Scientist: The target is a virulence factor from Alphaproteobacteria: MPEVTIIYWRDIPAQVLVGKGRSASKVQLPERFEQAIDRCAMKVGAKDDSAYLAEWRRVGHTAEGEPAALAASEAARLEAEYDTARIKTLIANDGWA

The starting nanobody, numbered sequentially rather than by an antibody scheme, is: QVQLQESGGGLVQAGGSLRLSCAASGSTDSILAMGWYRQAPGKEREFVAAIAIDGLTKYADSVKGRFTISRDNAKNTVYLQMNSLKPEDTAVYYCAVKIDESSPRLYWGQGTQVTVSS

Co-folded model of the target and the binder:
């Protein structure tokens, strides 16, 4: 069963990976996710210069299915779950849910 | 565990260029982000540039347009191309890495000196 990995900065998702190594299926999330991360990192960086680099994390699980299809469906779920209002809340809370 | 080895520092005239390298070894599959910080004498360490596993880059305002961070995944090496160097860029440059662990701890290289003469 392929491994599904979601890359986060604090509680903001950035990327979905399915599988291992160079052959992993990767899906980059829409730019609003990157923009939210950048906005939070600028804000917290004024107080703690190390936070941007230090707050990256990975969450993983295994699932059944074809890697590319799993990556696309997981990205679609994240896009729907993290609508504009949720992104605004994350930004207001310095990247935390 | 991951070990970092920096290289490429030195003395250069203002307006010149240097390229720093930071080679990672050990458990490199756990790396989530790598970056560069610098510390001038008598000053606090400051962020310079970073590159995350997803390719997202970030730069300090003071270096935007002059410095470029890049990564060679096959070599687990990150580079900092420093162009249009100024005397205020003089500092010890440290490589840092975030690995996949619950702690927000960074792991640091030994540093490489960059000196920009006017």
């Amino acid at each position: 069963m392929p491994e599904v990995t979601i890359i986060y900065w604090r509680d903001i998702p950035a990327q979905v990976l399915v599988g291992k190594g160079r052959s992993a299926s990767k899906v980059q999330l829409p730019e609003r996710f990157e923009q939210a991360i950048d906005r939070c990192a600028m804000k917290v960086g004024a107080k703690d210069d190390s936070a941007y680099l230090a707050e990256w994390r990975r969450v993983g699980h295994t699932a059944e299915g074809e890697p590319a299809a799993l990556a696309a469906s997981e990205a679609a779920r994240l896009e729907a779950e993290y609508d504009t209002a949720r992104i605004k809340t994350l930004i207001a809370n310095d990247g935390w849910a | 565990q991951v070990q970092l080895q920096e290289s490429g520092g030195g003395l250069v005239q203002a307006g010149g260029s240097l390229r720093l390298s930071c080679a990672a070894s050990g458990s490199t599959d756990s790396i989530l982000a790598m970056g560069w910080y610098r510390q001038a004498p008598g000053k606090e360490r400051e962020f310079v540039a970073a590159i995350a596993i997803d390719g997202l880059t970030k730069y300090a305002d003071s270096v935007k347009g002059r410095f470029t961070i890049s990564r060679d995944n096959a070599k687990n090496t990150v580079y900092l191309q420093m162009n249009s160097l100024k005397p205020e860029d003089t500092a010890v440059y440290y490589c840092a890495v975030k690995i996949d662990e619950s702690s927000p701890r960074l792991y640091w290289g030994q540093g490489t000196q960059v000196t920009v003469s006017s």

Colleague: Every structure and binding effect we discuss is a computed prediction, not a measurement.

Scientist: What does D54->H/D100->E, in the binder's CDR2 and CDR3, do?

Colleague: The mutant is about level with the start by the score. H54 keeps the aspartate's packing against target Q15 and W56, reaches target A14 and hydrogen-bonds to target E34. E100 preserves the salt bridge to target R58. The added contacts bring no net gain, so neither mutation is kept.

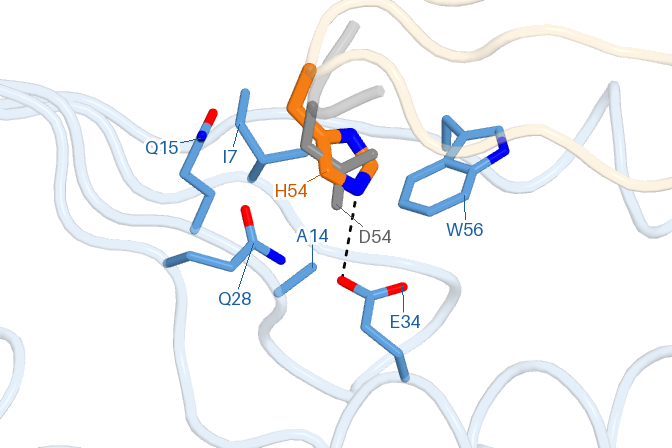
Binder D54->H near target A14, Q15, E34 and W56, with the old side chain gray, the new one orange and target residues blue. Only one of the repeated predictions is pictured each time, with dashes for its possible hydrogen bonds; the description keeps to bonds found in a majority of the models.

Scientist: How about L32->K in CDR1?

Colleague: It is far inferior by the score. The leucine lies against target W56, R57 and R58, whereas the lysine mutant cannot be placed reliably. Trading a hydrophobic side chain for a positive charge beside those arginines probably costs packing and adds repulsion.

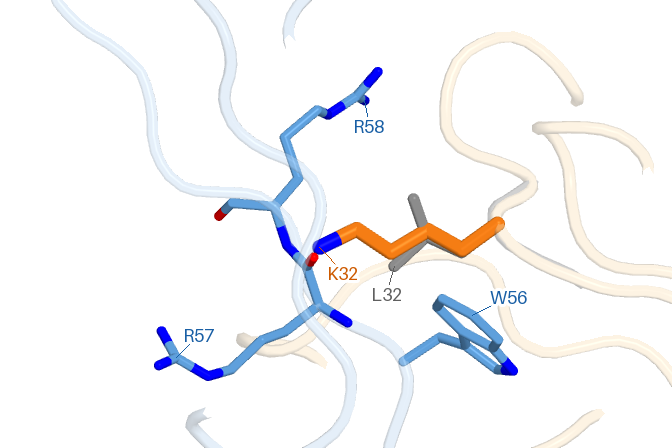
Binder L32->K laid onto the earlier design's pose, with target W56, R57 and R58.

Scientist: And V97->Y, at the base of CDR3?

Colleague: By the score, that is inferior to the start. Valine and tyrosine both only graze target L53, so the contacts do not explain the loss.

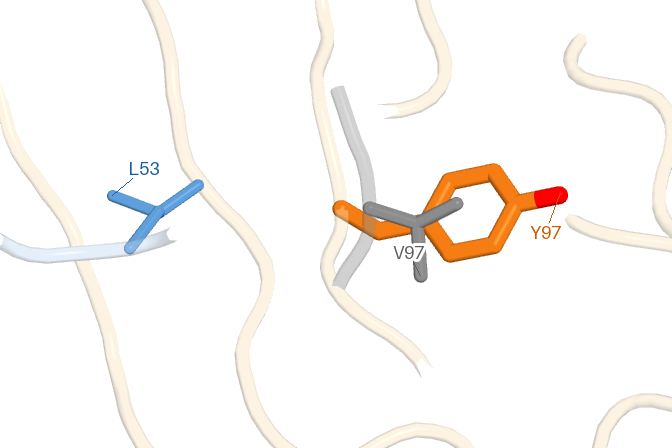
Binder V97->Y with target L53.

Scientist: What happens with D54->E/K98->Y, in CDR2 and CDR3?

Colleague: The pair is far inferior by the score. Originally, binder D54 rests against target Q15 and W56, while binder K98 touches target A54 and hydrogen-bonds to the backbone of target W56. The mutant has no dependable pose. A rigid ring may be unable to replace the lysine's flexible reach, but either mutation could be responsible.

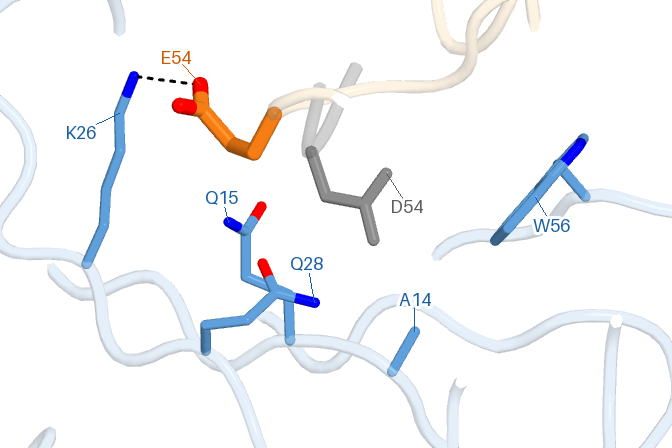
Binder D54->E with target A14, Q15, K26, Q28 and W56.

Scientist: How does P104->L/L106->Y, both in CDR3, fare?

Colleague: It is inferior by the score, and by a wide margin. In the start, binder P104 only skims target A54, while binder L106 sits against L53 and A54 on a target helix. The mutant's placement is too uncertain to read contacts from. Removing the proline might loosen the loop, or the tyrosine might crowd the helix.

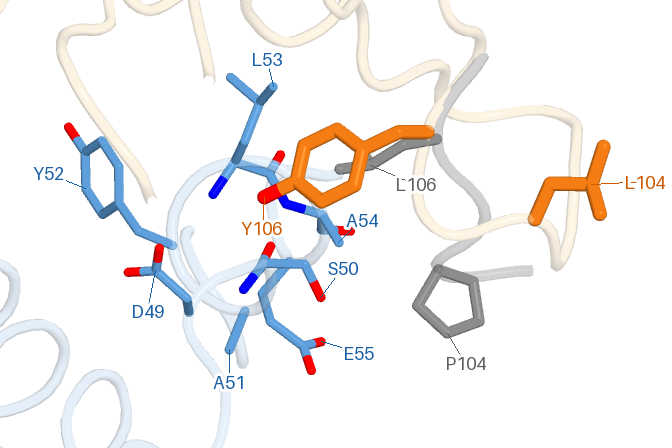
Binder P104->L/L106->Y laid onto the earlier design's pose, with target D49 through E55.

Scientist: What about D100->E alone?

Colleague: That mutant is inferior by the score. The salt bridge to target R58 survives, but binder K98 loses its hydrogen bond to the backbone of target W56. The extra methylene may shift the loop even though the charge is unchanged. Since D54->H/D100->E comes out level, the histidine may offset this cost there.

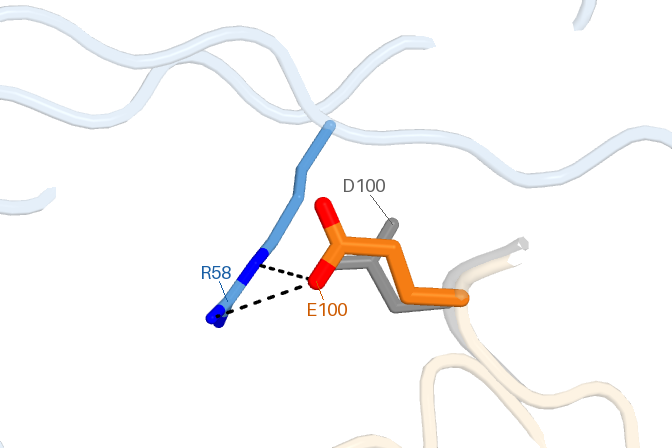
Binder D100->E with target R58.

Scientist: Where does D54->G/L106->R land?

Colleague: The score marks it as inferior to the start. G54 gives up the packing on target Q15 and W56, and merely brushes target Q15 and Q28. R106 still meets target L53 but loses A54. The salt bridge from binder K58 to target D38 also disappears. Both mutated sites lose packing, so the blame cannot be assigned to just one.

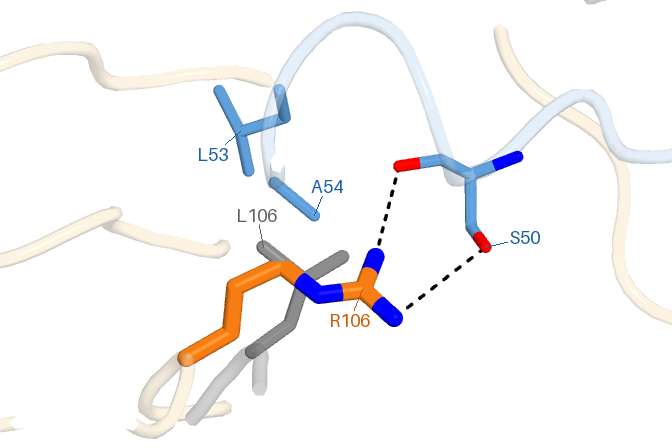
Binder L106->R with target S50, L53 and A54.

Scientist: What comes of S30->Y/D54->S, in CDR1 and CDR2?

Colleague: This mutant is superior by the score and becomes the best design so far, with both mutations carried forward. Binder S30 hardly reaches target R58, but Y30 lies against it, as aromatic rings often do with arginine. S54 keeps target Q15 and lets go of W56. The gain comes despite losing the salt bridge from binder K58 to target D38, and this comparison cannot say which mutation supplies it.

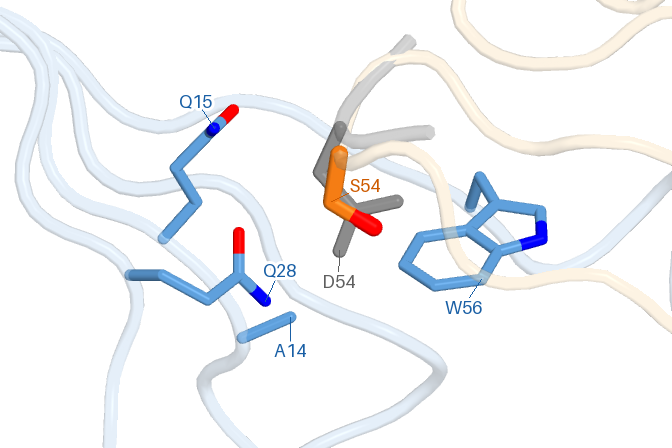
Binder D54->S with target A14, Q15, Q28 and W56.

Scientist: On that background, what does L106->M do?

Colleague: Methionine is inferior by the score, so leucine stays. L106 touches target S50, L53 and A54, and M106 loses S50. Elsewhere, binder K58 regains its salt bridge to target D38, and binder K98 gains a hydrogen bond to the backbone of target A54. Binder D100 trades its salt bridge with target R58 for a hydrogen bond to that residue's backbone. The branched leucine may fit the helix better and hold CDR3 in a more favorable position.

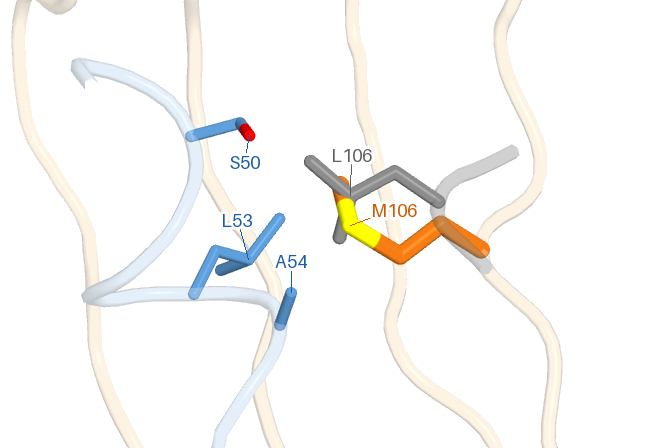
Binder L106->M with target S50, L53 and A54.

Scientist: And L56->Q in CDR2?

Colleague: By the score it is superior, and it joins the best design so far. The leucine contacts target E34 and W56. The glutamine lies against target E34 and I37 and hydrogen-bonds to the E34 backbone. It plausibly suits this partly polar helix because its methylenes can pack while its amide donates a hydrogen bond.

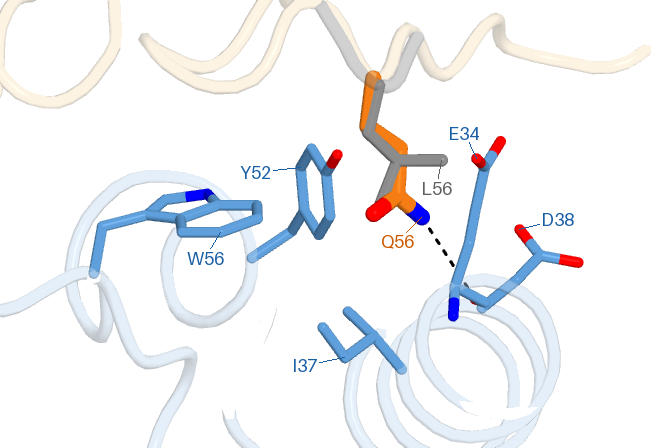
Binder L56->Q with target E34, I37, D38, Y52 and W56.

Scientist: What is the effect of A52->I in the same loop?

Colleague: The score is essentially unchanged, and alanine stays. Isoleucine adds target Y52 to the existing contact with target W56. Binder F47 also gains target Y52 but loses its backbone hydrogen bond to target D49. Binder K58 exchanges packing on target A41 for the D38 salt bridge, and binder Q56 loses its hydrogen bond to target E34. The gains and losses seem to cancel.

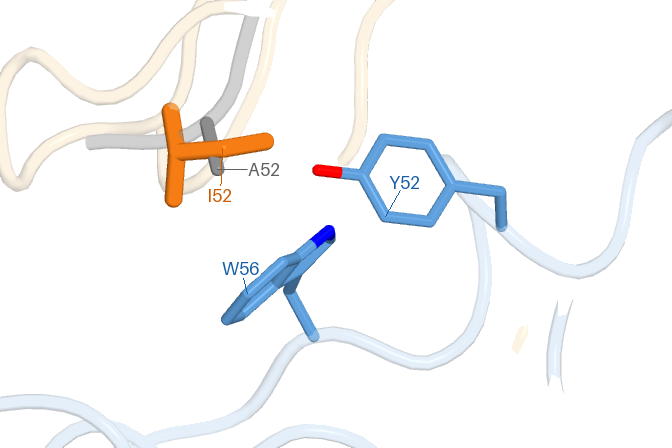
Binder A52->I with target Y52 and W56.

Scientist: How does K58->F, also in CDR2, compare?

Colleague: Phenylalanine is superior by the score and is carried forward. It keeps the lysine's contacts with target A41 and Y52 and adds target W56. Nearby, binder F47 gains target Y52, while binder Y37 and A50 move onto target L53, leaving target S50 and Y52 respectively. This patch is largely nonpolar and aromatic, so a ring probably suits it better than a flexible, charged chain.

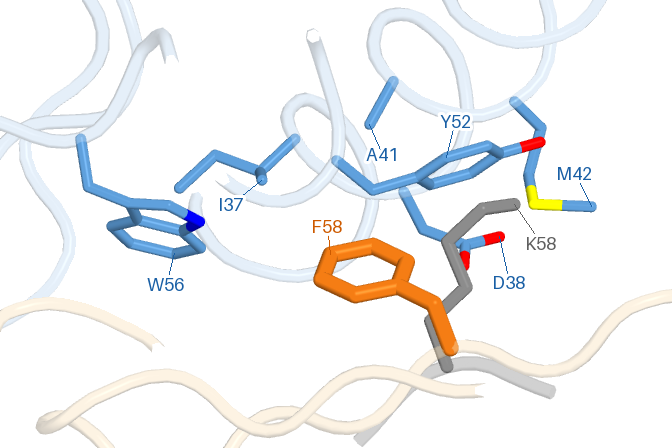
Binder K58->F with target I37, D38, A41, M42, Y52 and W56.

Scientist: What about Q56->R?

Colleague: Against the best design so far, it is inferior by the score. Arginine forms salt bridges with target E34 and D38, and binder F58 picks up contact with D38 too. However, the glutamine's hydrogen bond to the target E34 backbone and its packing on target I37 are gone. Those may be worth more than charge pairs, which carry a cost for shedding water.

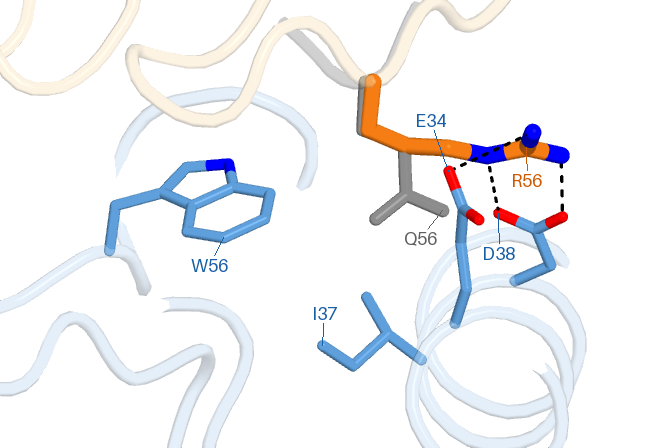
Binder Q56->R with target E34, I37, D38 and W56.

Scientist: Back in CDR1, what does Y30->G do?

Colleague: It roughly ties by the score, and tyrosine is retained. Glycine scarcely reaches target R58, but binder L32 now packs there, perhaps compensating. The ring therefore looks dispensable in this design. That hints that D54->S matters in the earlier pair, though the background has changed since.

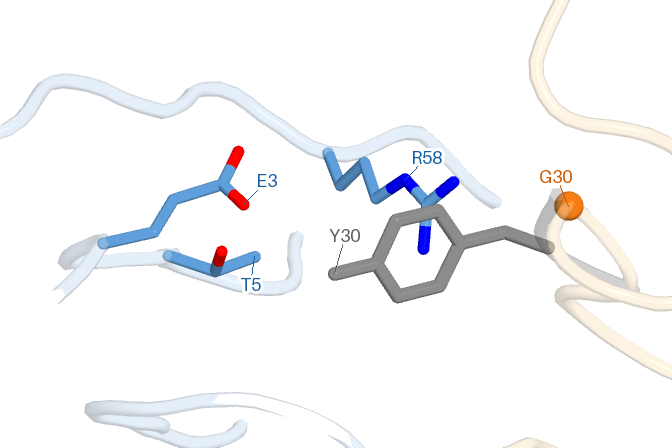
Binder Y30->G with target E3, T5 and R58.

Scientist: And A96->V, where CDR3 begins?

Colleague: The mutant is neither superior nor inferior by the score, so it is not kept. Valine turns the alanine's glancing contact with target L53 into packing. Several binder residues already touch that leucine, so another may add little.

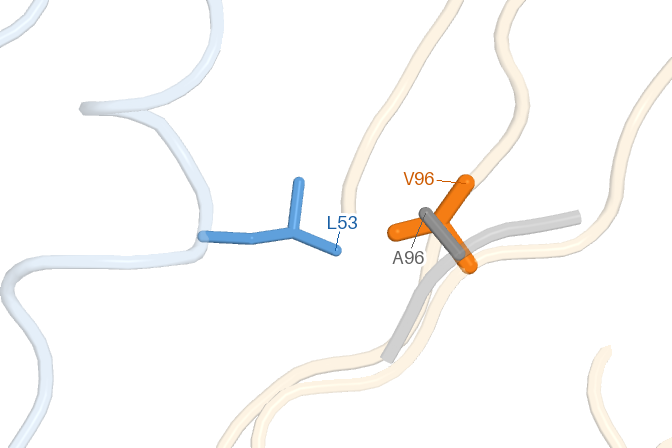
Binder A96->V with target L53.

Scientist: What happens with G35->A/L106->V, in CDR1 and CDR3?

Colleague: That combination is far inferior by the score. A35 packs against target L53, which the glycine hardly reaches, but the shorter V106 keeps only target L53, losing S50 and A54. Binder Y37 and A50 also come away from target L53. The new methyl may displace the helix, or valine may be too short to cover it, and the effects cannot be separated.

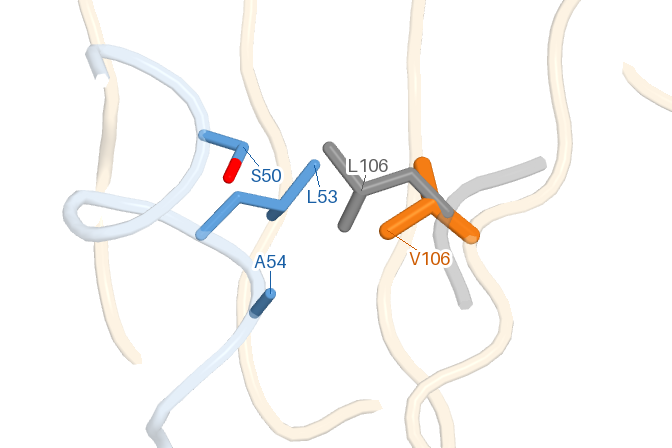
Binder L106->V with target S50, L53 and A54.

Scientist: Which design is best overall?

Colleague: The one carrying S30->Y/D54->S/L56->Q/K58->F, which is far superior to the start by the score and has a confidently predicted interface: QVQLQESGGGLVQAGGSLRLSCAASGSTDYILAMGWYRQAPGKEREFVAAIAISGQTFYADSVKGRFTISRDNAKNTVYLQMNSLKPEDTAVYYCAVKIDESSPRLYWGQGTQVTVSS

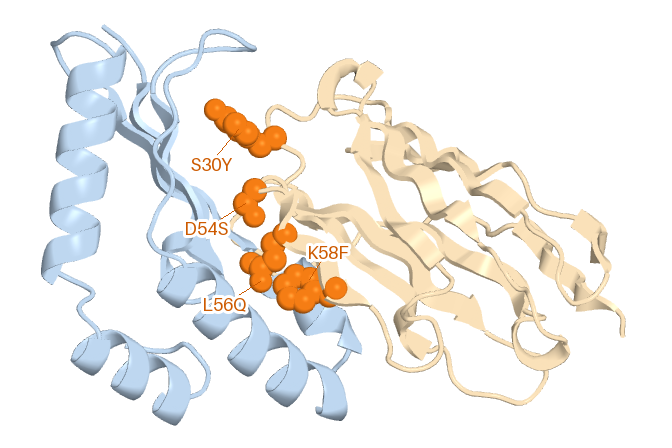
The whole final complex, with the target pale blue, the binder pale orange and side chains that differ from the start as orange spheres.

Scientist: So what does this target want from a binder?

Colleague: The predictions favor close nonpolar packing around target Y52, L53 and W56. On the binder, that means leucine at 32, phenylalanine at 58 and leucine at 106, with small alanines at 33, 50 and 52 filling in between.

Around that core, they favor polar side chains of suitable reach: glutamine at binder 56 for the target E34 backbone, and aspartate at 100 for target R58. Binder S54 meets target Q15 and binder K98 bonds to the target W56 backbone, though neither position is varied alone. The binder's framework residues Y37, R45 and F47 engage target D49, but their importance is untested.

The predictions disfavor lysine at binder 32, arginine at 56, tyrosine at 97, and even the conservative D100->E and L106->M. Every mutant replacing binder L106 is inferior, although only methionine is tried alone. Extra bulk at binder 52 or 96 brings no clear gain, and added salt bridges need not improve predicted binding when packing or backbone hydrogen bonds are lost in exchange.